Edits to an antibody against a glycine cleavage system H protein

The target is the glycine cleavage system H protein from Syntrophotalea.

Target sequence: MLFPEELYYNEDHVWIEEDGGQATIGVTEYLQDELAEALSIELPEVGTELEMGDTLATIELRQGTLEIYSPLSGEVLEANQDLTDSPDWLSSSPYEDGWIVRLKLVEADELEDLMDADNYTEFVQGEN

Starting antibody Fv, with each chain numbered sequentially: VH: EVQLVESGGGLVQPGGSLRLSCAASGFTFRSSNIHWVRQAPGKGLEWVGLIWPSIGDAIYDPKFQDRATISADNSKNTAYLQMNSLRAEDTAVYYCARREDRSFAYWGQGTLVTVSS VL: DIQMTQSPSSLSASVGDRVTITCRASRDINKRLNWYQQKPGKAPKVLIYYANRLGEGVPSRFSGSGSGTDYTLTISSLQPEDFATYYCLQDRPFSYTFGQGTKVEIK

A model of the two together, with the target as the first chain:
Amino acid sequence: MLFPEELYYNEDHVWIEEDGGQATIGVTEYLQDELAEALSIELPEVGTELEMGDTLATIELRQGTLEIYSPLSGEVLEANQDLTDSPDWLSSSPYEDGWIVRLKLVEADELEDLMDADNYTEFVQGEN
Amino acid sequence: EVQLVESGGGLVQPGGSLRLSCAASGFTFRSSNIHWVRQAPGKGLEWVGLIWPSIGDAIYDPKFQDRATISADNSKNTAYLQMNSLRAEDTAVYYCARREDRSFAYWGQGTLVTVSS
Amino acid sequence: DIQMTQSPSSLSASVGDRVTITCRASRDINKRLNWYQQKPGKAPKVLIYYANRLGEGVPSRFSGSGSGTDYTLTISSLQPEDFATYYCLQDRPFSYTFGQGTKVEIK
Repeated sequence: MLFPEELYYNEDHVWIEEDGGQATIGVTEYLQDELAEALSIELPEVGTELEMGDTLATIELRQGTLEIYSPLSGEVLEANQDLTDSPDWLSSSPYEDGWIVRLKLVEADELEDLMDADNYTEFVQGEN
Repeated sequence: EVQLVESGGGLVQPGGSLRLSCAASGFTFRSSNIHWVRQAPGKGLEWVGLIWPSIGDAIYDPKFQDRATISADNSKNTAYLQMNSLRAEDTAVYYCARREDRSFAYWGQGTLVTVSS
Repeated sequence: DIQMTQSPSSLSASVGDRVTITCRASRDINKRLNWYQQKPGKAPKVLIYYANRLGEGVPSRFSGSGSGTDYTLTISSLQPEDFATYYCLQDRPFSYTFGQGTKVEIK
């Protein structure tokens, strides 16, 4: 119910913090029960070019895998390598230590399809 | 503490060139963003461009695209602004700045470039 | 390219006055707007980001408002240290445009 108001969100439960054509990306606490079982994460390399909807990370769970899809098209500026040692941050600190990648955006119009916190809250409530 | 220190300003003749440095400390330079902003004496602020040191990409305001080059040296935590074909209107204080939390949160103190014959 | 029209260019005010400065963008900037304060010989300092959010350590007498193309900086009770030049900045992705500035002087 309380999603950070400064972030944007999509239907895949990905949050976005946008700053002048740079975006920090992670997953919301909506996924925390699944991500409590995270064993490892495969991160993209710096310089990787992603299109919206491409897999940006793959998380190994005790039972299966979870693919995280990029909410935006961009080039990877940085990936959170601390997650290789601490994948539990994905569930325990999703909006701070649990960030996954930072992108240089290439298509600013894609930001217009993202939800604000109020719209995302309504979306999450409608799913239940 | 985050610090940005510009250097390389001075007197240049019209048609000349110069190279400004922005030495950074107190943050991870390679994974950051470094911007150049200038201000002519008694005038307003003007964005010149930026670099992402991790990938070496730079973006420029179209006004400067054909005569400015922004680069970075990750081993020295330093960004550079090279400007060519200088004119009197390029006389300005040149700042480097870093964005954080949707604003230019960190600025250097600037370096003065004077273009005069 | 997005043009920013800032007004007034200058104003004179007394300590304790309420001061209002406006910026108009040539098109919708969706609250991607900062306000900066600059004193002579110093680098600019951010006051407001995202149209209405207060920068760290900035006094609460500063506030921002607006949406779309029209934005306002308000100083509710002007203090001696507030005599400075103020700039807006639109910071939509891929470009940055400053307003021309507003000089706030002692009356």

All structures here are models, and every verdict on binding is computed from them rather than measured.

We begin with H:D57→S, H:D101→S and H:R102→K, where H: and L: mark the antibody's heavy and light chains and unprefixed residues belong to the target. In CDR-H2, H:D57 forms a salt bridge with K104 while lying near E75. In CDR-H3, H:D101 sits near the like-charged E17, and H:R102 hydrogen-bonds to D19 and the backbones of E6 and E18. Predicted binding is far weaker, and the model cannot place this variant reliably. The lost bonds may outweigh any relief of repulsion, so we keep the starting design.

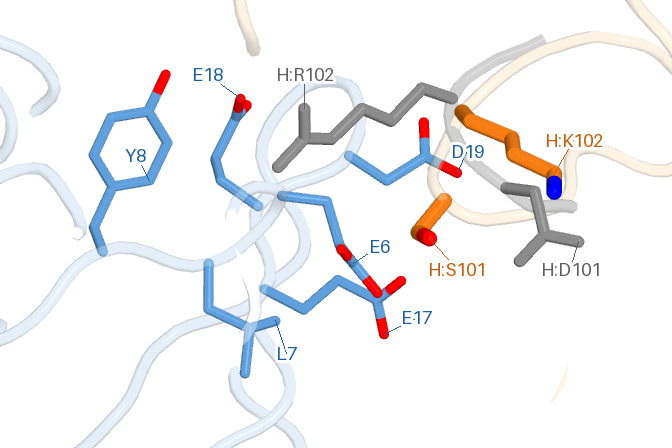
H:R102→K and H:D101→S are laid onto the earlier pose near E6 and E17 to D19, with old side chains gray, new ones orange and target residues blue. Throughout, dashed lines are the polar contacts of just the one model drawn; the text counts only contacts that most of the models share.

Round two brings H:R99→W, L:N30→K and L:Y96→F. H:R99, in CDR-H3, pairs with D19. L:N30, in CDR-L1, has no stable partner, and L:Y96, in CDR-L3, hydrogen-bonds to the backbone of G20. The set is predicted to boost binding and becomes the best design so far. H:W99 hydrogen-bonds to D19 and lies against G20, L:K30 forms a salt bridge with E112, and L:F96 stays against G20, whose backbone now bonds to H:N33. Rings plausibly suit this glycine loop, which has no side chains to obstruct them, though the edits share the credit.

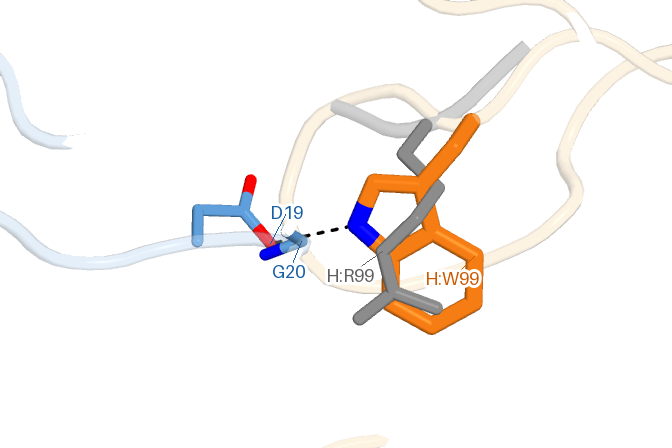
H:R99→W is shown beside D19 and G20.

Next come H:S31→R, H:N33→K, L:R32→H and L:R92→Q. In CDR-H1, H:S31 grazes E78 and H:N33 holds the G20 backbone, while L:R32 and L:R92 form salt bridges with E18 and E112. These edits are predicted to diminish binding sharply. H:R31 pairs with E78 and H:K33 bonds to Q22, but both light-chain bridges vanish, as does the hydrogen bond from H:W52 to Q22. The new pairing probably cannot repay those losses.

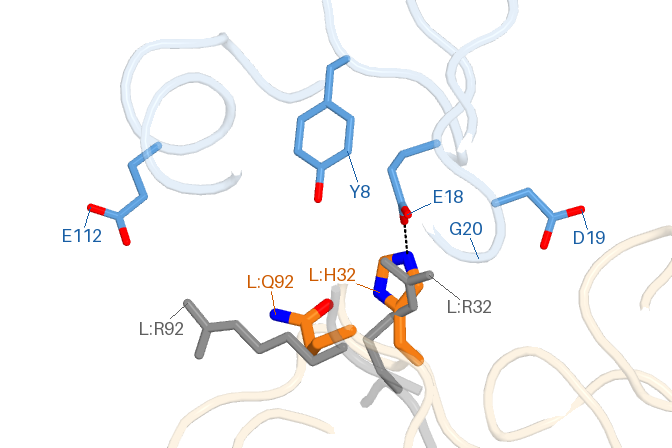
L:R32→H and L:R92→Q appear with Y8, E18, D19, G20 and E112.

Round four makes a single edit in CDR-L1, L:R32→K, at the residue that pairs with E18. Predicted binding is stronger, and we carry it forward. Lysine keeps the salt bridge, while H:N33 switches from G20 to Q22 and H:R102 releases the E18 backbone. The contacts offer no clear explanation, though the smaller charged group may fit this spot more easily.

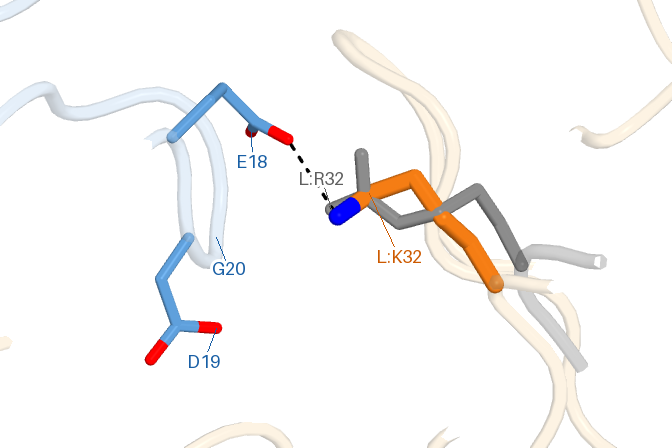
L:R32→K is drawn with E18, D19 and G20.

Now we try H:W52→Y, H:S54→P and L:F94→L. In CDR-H2, H:W52 rests against L77 and K104 and bonds to Q22, and H:S54 bonds to the L77 backbone. L:F94 covers G21 and the stretch from L105 to A108. The combination is predicted to be harmful. Tyrosine and proline still touch L77, but both hydrogen bonds disappear, and leucine covers less surface. Proline has no hydroxyl to offer the target strand, which may be part of the cost.

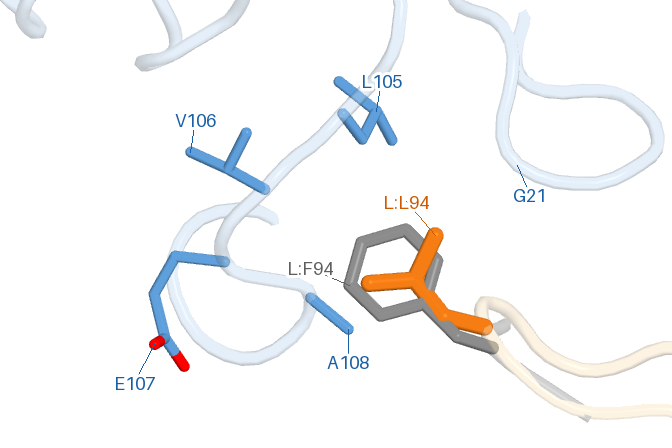
L:F94→L is shown against G21 and L105 to A108.

Round six tests H:S31→T alone, where serine only brushes E78. Predicted binding is essentially unchanged, so the edit is not kept. Threonine, with its extra methyl group, sits more fully against E78, but that contact seems to be worth little.

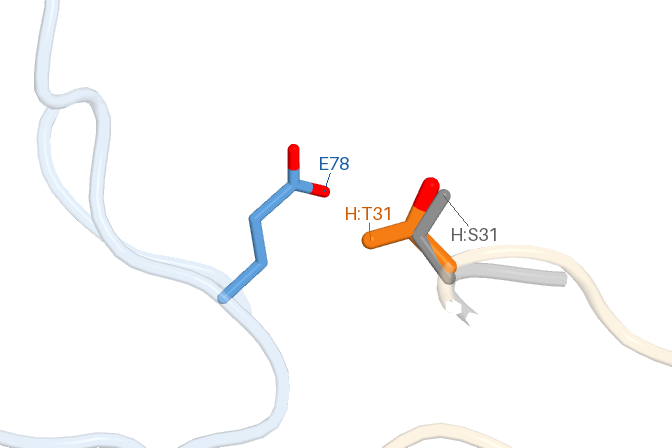
H:S31→T appears next to E78.

The next set is H:L50→F, H:D57→T, H:R102→A and L:F96→P. H:L50 makes no lasting contact, H:D57 pairs with K104, and L:F96 lies against G20. H:R102 now forms a salt bridge with E17 and bonds to D19 through its own backbone. Predicted binding is much weaker, and no dependable pose emerges. Removing the charged partners of K104 and E17 along with the ring over G20 is a plausible cause.

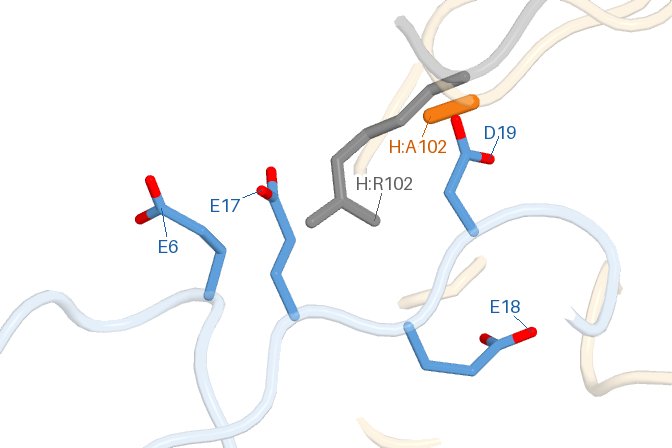
H:R102→A is drawn with E6, E17, E18 and D19.

In round eight we make H:D57→W, L:R92→Y and L:F94→W. The old residues pair with K104, pair with E112, and cover G21 and L105 to A108, respectively. The edits are predicted to be very harmful. H:W57 touches K104 without a salt bridge, L:Y92 offers E112 a hydrogen bond, and L:W94 no longer reaches E107 or A108. Both H:N33 and H:W52 lose their bonds to Q22, suggesting that the added bulk shifts the fit.

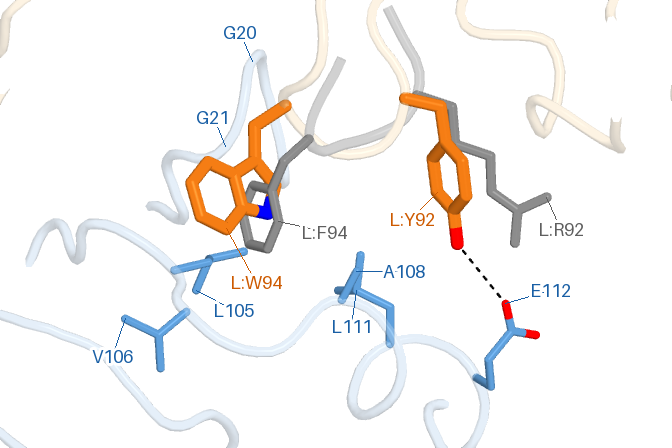
L:F94→W and L:R92→Y are shown with G20, G21, L105, V106, A108, L111 and E112.

We move to H:L50→Y, H:I55→V, H:E100→Y and L:D91→Y. H:L50 has no regular partner, and H:I55 nestles against E75, L77 and K104. H:E100 skims D19, and L:D91 lies near that same negative charge. The changes are predicted to diminish binding greatly, and the model finds no convincing placement. The tyrosines may crowd the interface, or valine may be too short, but we have no contacts to judge by.

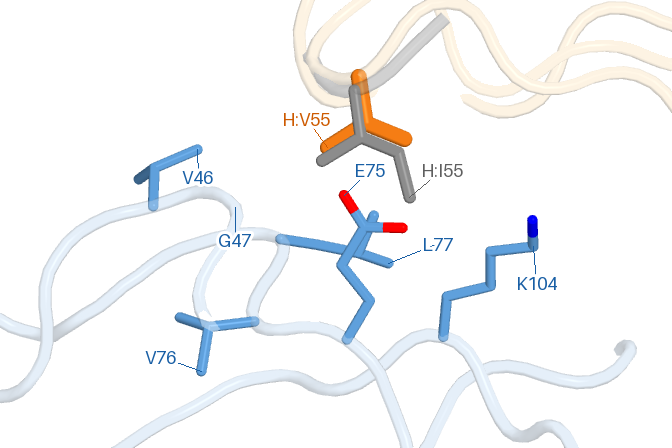
H:I55→V appears among V46, G47, E75, V76, L77 and K104.

Round ten combines H:L50→K, H:R102→I and L:F96→Y. These replace a residue with no stable target contact, the partner of E17, and the ring against G20. Predicted binding is considerably weaker. H:K50 and L:Y96 both bond to the G20 backbone, and H:I102 keeps the backbone bond to D19 but cannot pair with E17. H:W52 and H:S54 also lose their hydrogen bonds, so the new bonds at G20 may come at the expense of the fit elsewhere.

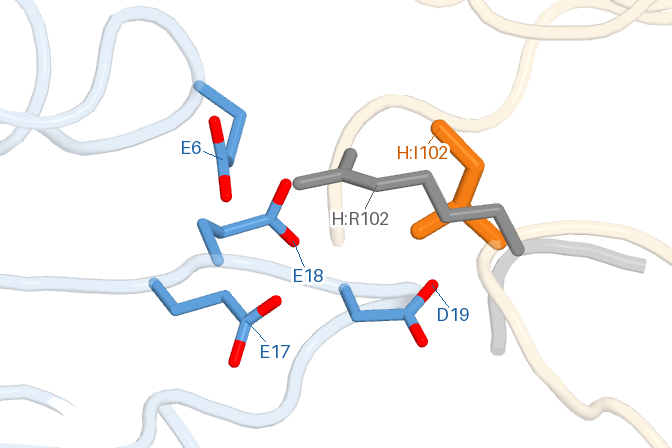
H:R102→I is shown with E6, E17, E18 and D19.

Then we try L:F94→D by itself, replacing the ring that spreads over G21 and L105 to A108. It is predicted to be harmless, and without a gain we leave it aside. Aspartate hardly reaches G21 and A108, while L:R53 picks up a salt bridge with E6. Either that compensates, or the broad aromatic contact matters less than its size suggests.

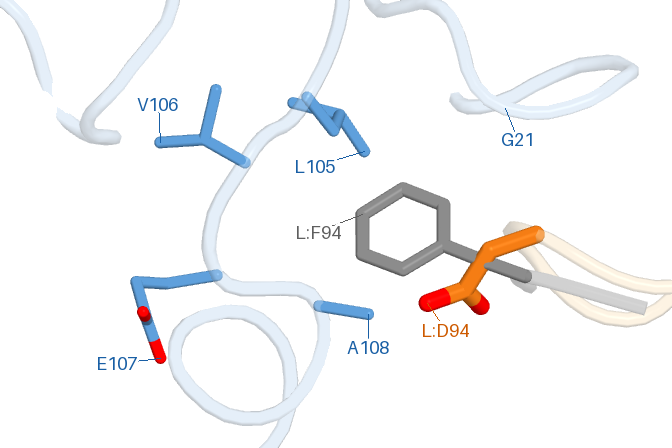
L:F94→D is drawn beside G21 and L105 to A108.

Round twelve makes H:W99→K, L:K30→S, L:K32→W and L:R92→Y. H:W99 contacts D19 and G20, L:K32 pairs with E18, and L:K30 and L:R92 both pair with E112. Here predicted binding is far weaker. H:K99 forms a salt bridge with D19, but L:S30 loses touch, L:W32 merely leans on E18, and L:Y92 touches A108 and hydrogen-bonds to E112. Stripping so much positive charge from the light chain probably suits this acidic surface poorly.

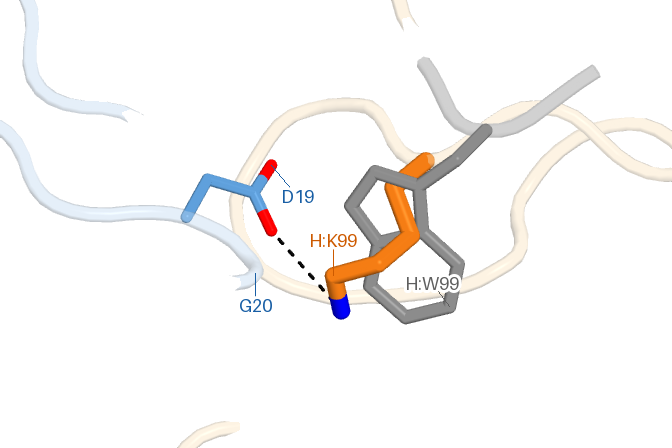
H:W99→K appears with D19 and G20.

Next are H:I55→T, H:W99→H and L:F94→N, whose predecessors lie against E75, L77 and K104, against D19 and G20, and against G21 and L105 to A108. This set is predicted to diminish binding. L:N94 gains hydrogen bonds to the G20 and L105 backbones, but H:T55 retains only L77, H:H99 holds D19 without covering G20, and the bonds to Q22 go. Since L:F94 can be replaced without penalty, the smaller heavy-chain residues are the likelier cause.

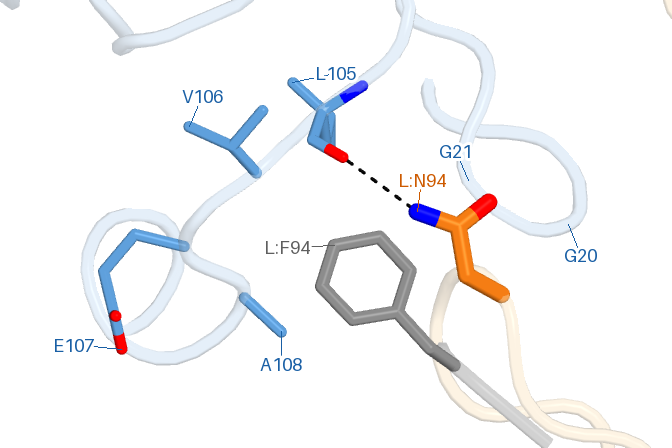
L:F94→N is shown with G20, G21 and L105 to A108.

Round fourteen tries H:S31→T, H:W99→R, L:G55→A and L:R92→Y. H:S31 grazes E78, H:W99 contacts D19 and G20, L:G55 in CDR-L2 has no steady partner, and L:R92 pairs with E112. Predicted binding stays about level, and the best design so far stands. H:T31 rests on E78, H:R99 restores the salt bridge with D19, L:A55 stays clear of the target, and L:Y92 hydrogen-bonds to E112. Unless opposing effects cancel, neither H:W99 nor the charge on L:R92 looks essential.

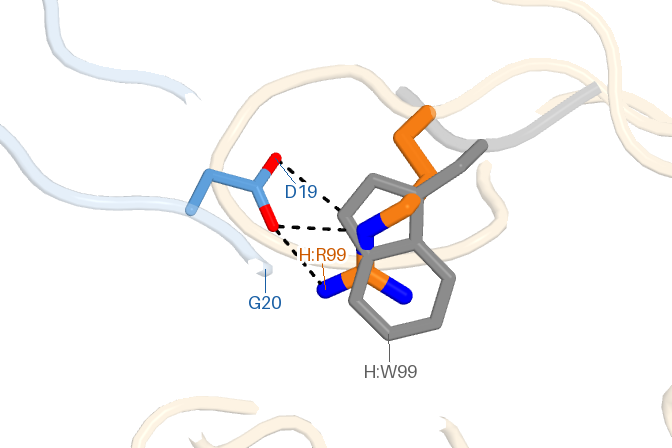
H:W99→R is drawn with D19 and G20.

Now L:K30→N, L:K32→R and L:F96→Y return the light chain to its starting sequence, replacing the partners of E112, E18 and G20. The reversal is predicted to be strongly harmful. L:N30 only brushes Y8, L:R32 still pairs with E18, and L:Y96 bonds to the G20 backbone, while H:N33 and H:W52 let go of Q22. As a group, then, the earlier light-chain edits matter, perhaps by helping the heavy chain settle against Q22.

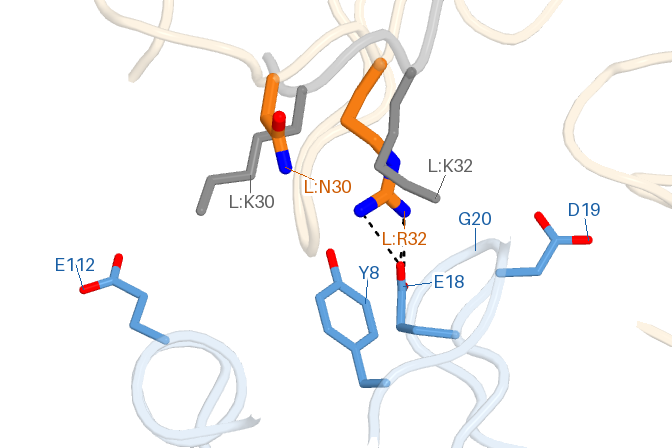
L:K32→R and L:K30→N appear with Y8, E18, D19, G20 and E112.

Round sixteen joins H:S31→T with three CDR-L3 edits, L:R92→H, L:P93→G and L:F94→D. Beforehand, H:S31 skims E78, L:R92 pairs with E112, L:P93 rests against E18, and L:F94 covers G21 and L105 to A108. Together they are predicted to be helpful, giving a new best design so far. H:T31 sits against E78, L:H92 and L:D94 touch the target only lightly, and the salt bridges to E112 are gone. Instead, the L:G93 backbone bonds to E18, L:K32 adds a bond to the E18 backbone, H:N33 regains G20, and L:R53 pairs with E6. Glycine may let the loop settle around E18. H:T31 and L:D94 made no difference singly, so the gain probably involves the other two edits or the combination.

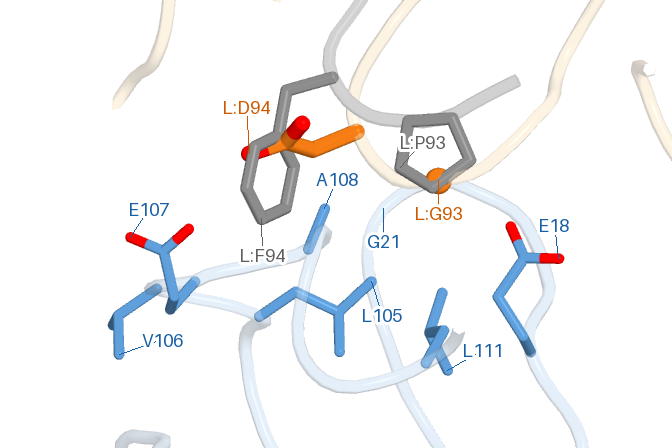
L:F94→D and L:P93→G are shown with E18, G21, L105 to A108 and L111.

From that design we try H:I55→G, H:W99→K, H:D101→N and L:Y50→K. H:I55 lies against E75, L77 and K104, H:W99 holds D19 and G20, H:D101 sits near the like-charged D19, and L:Y50 touches E6. Predicted binding is much weaker, with no trustworthy pose, and the edits are dropped. Losing the isoleucine side chain and both aromatic rings may remove more packing than friendlier charges can replace.

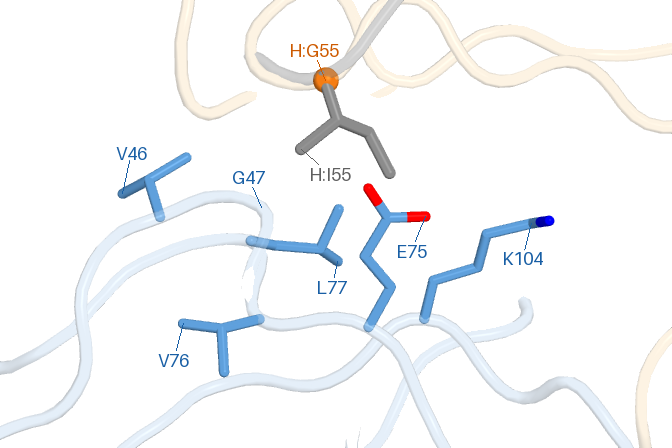
H:I55→G is laid onto the earlier pose among V46, G47, E75, V76, L77 and K104.

The best design overall comes from round sixteen. It carries H:S31→T, H:R99→W, L:N30→K, L:R32→K, L:R92→H, L:P93→G, L:F94→D and L:Y96→F. Its interface is modeled with confidence, and its predicted binding is far stronger than at the start.

Final sequence: VH: EVQLVESGGGLVQPGGSLRLSCAASGFTFRTSNIHWVRQAPGKGLEWVGLIWPSIGDAIYDPKFQDRATISADNSKNTAYLQMNSLRAEDTAVYYCARWEDRSFAYWGQGTLVTVSS VL: DIQMTQSPSSLSASVGDRVTITCRASRDIKKKLNWYQQKPGKAPKVLIYYANRLGEGVPSRFSGSGSGTDYTLTISSLQPEDFATYYCLQDHGDSFTFGQGTKVEIK

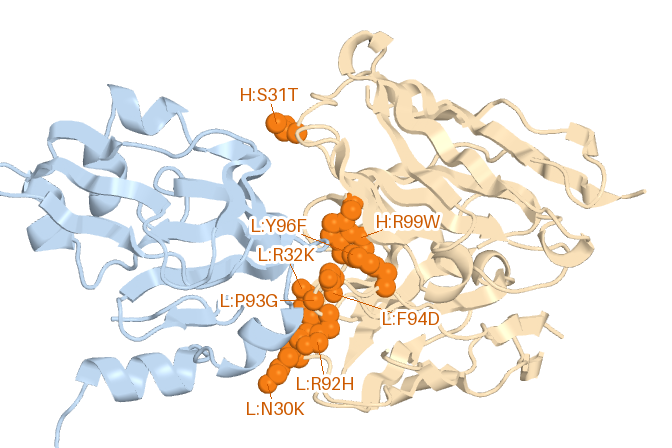
The whole final complex shows the target in pale blue, the antibody in pale orange and the side chains that differ from the start as orange spheres.

So what does this target want? Along its acidic stretch from E17 to D19, the predictions favor positive charges and hydrogen bonds: H:R102 for E17, lysine over arginine at L:32 for E18, and H:W99 for D19, where arginine also seems workable. Nearby, L:K31 and L:R53 pair with E5 and E6. The favored design puts a plain aromatic ring, L:F96, against G20 and a flexible L:G93 beside E18, although neither edit was tested alone.

On the neighboring strands, the predictions favor leaving CDR-H2 intact, with H:W52 and H:I55 covering L77 and K104, the H:S54 hydroxyl bonding to the L77 backbone, and H:D57 pairing with K104. H:N33 and H:W52 supply hydrogen bonds to Q22, and predicted binding is weaker whenever the one from H:W52 is lost. H:31 and L:94 are more forgiving, and the salt bridges to E112 appear dispensable. The edits to avoid, judging from combinations, are shrinking H:I55, replacing H:D57 or H:R102, taking the charge from L:32, and putting tyrosine back at L:96.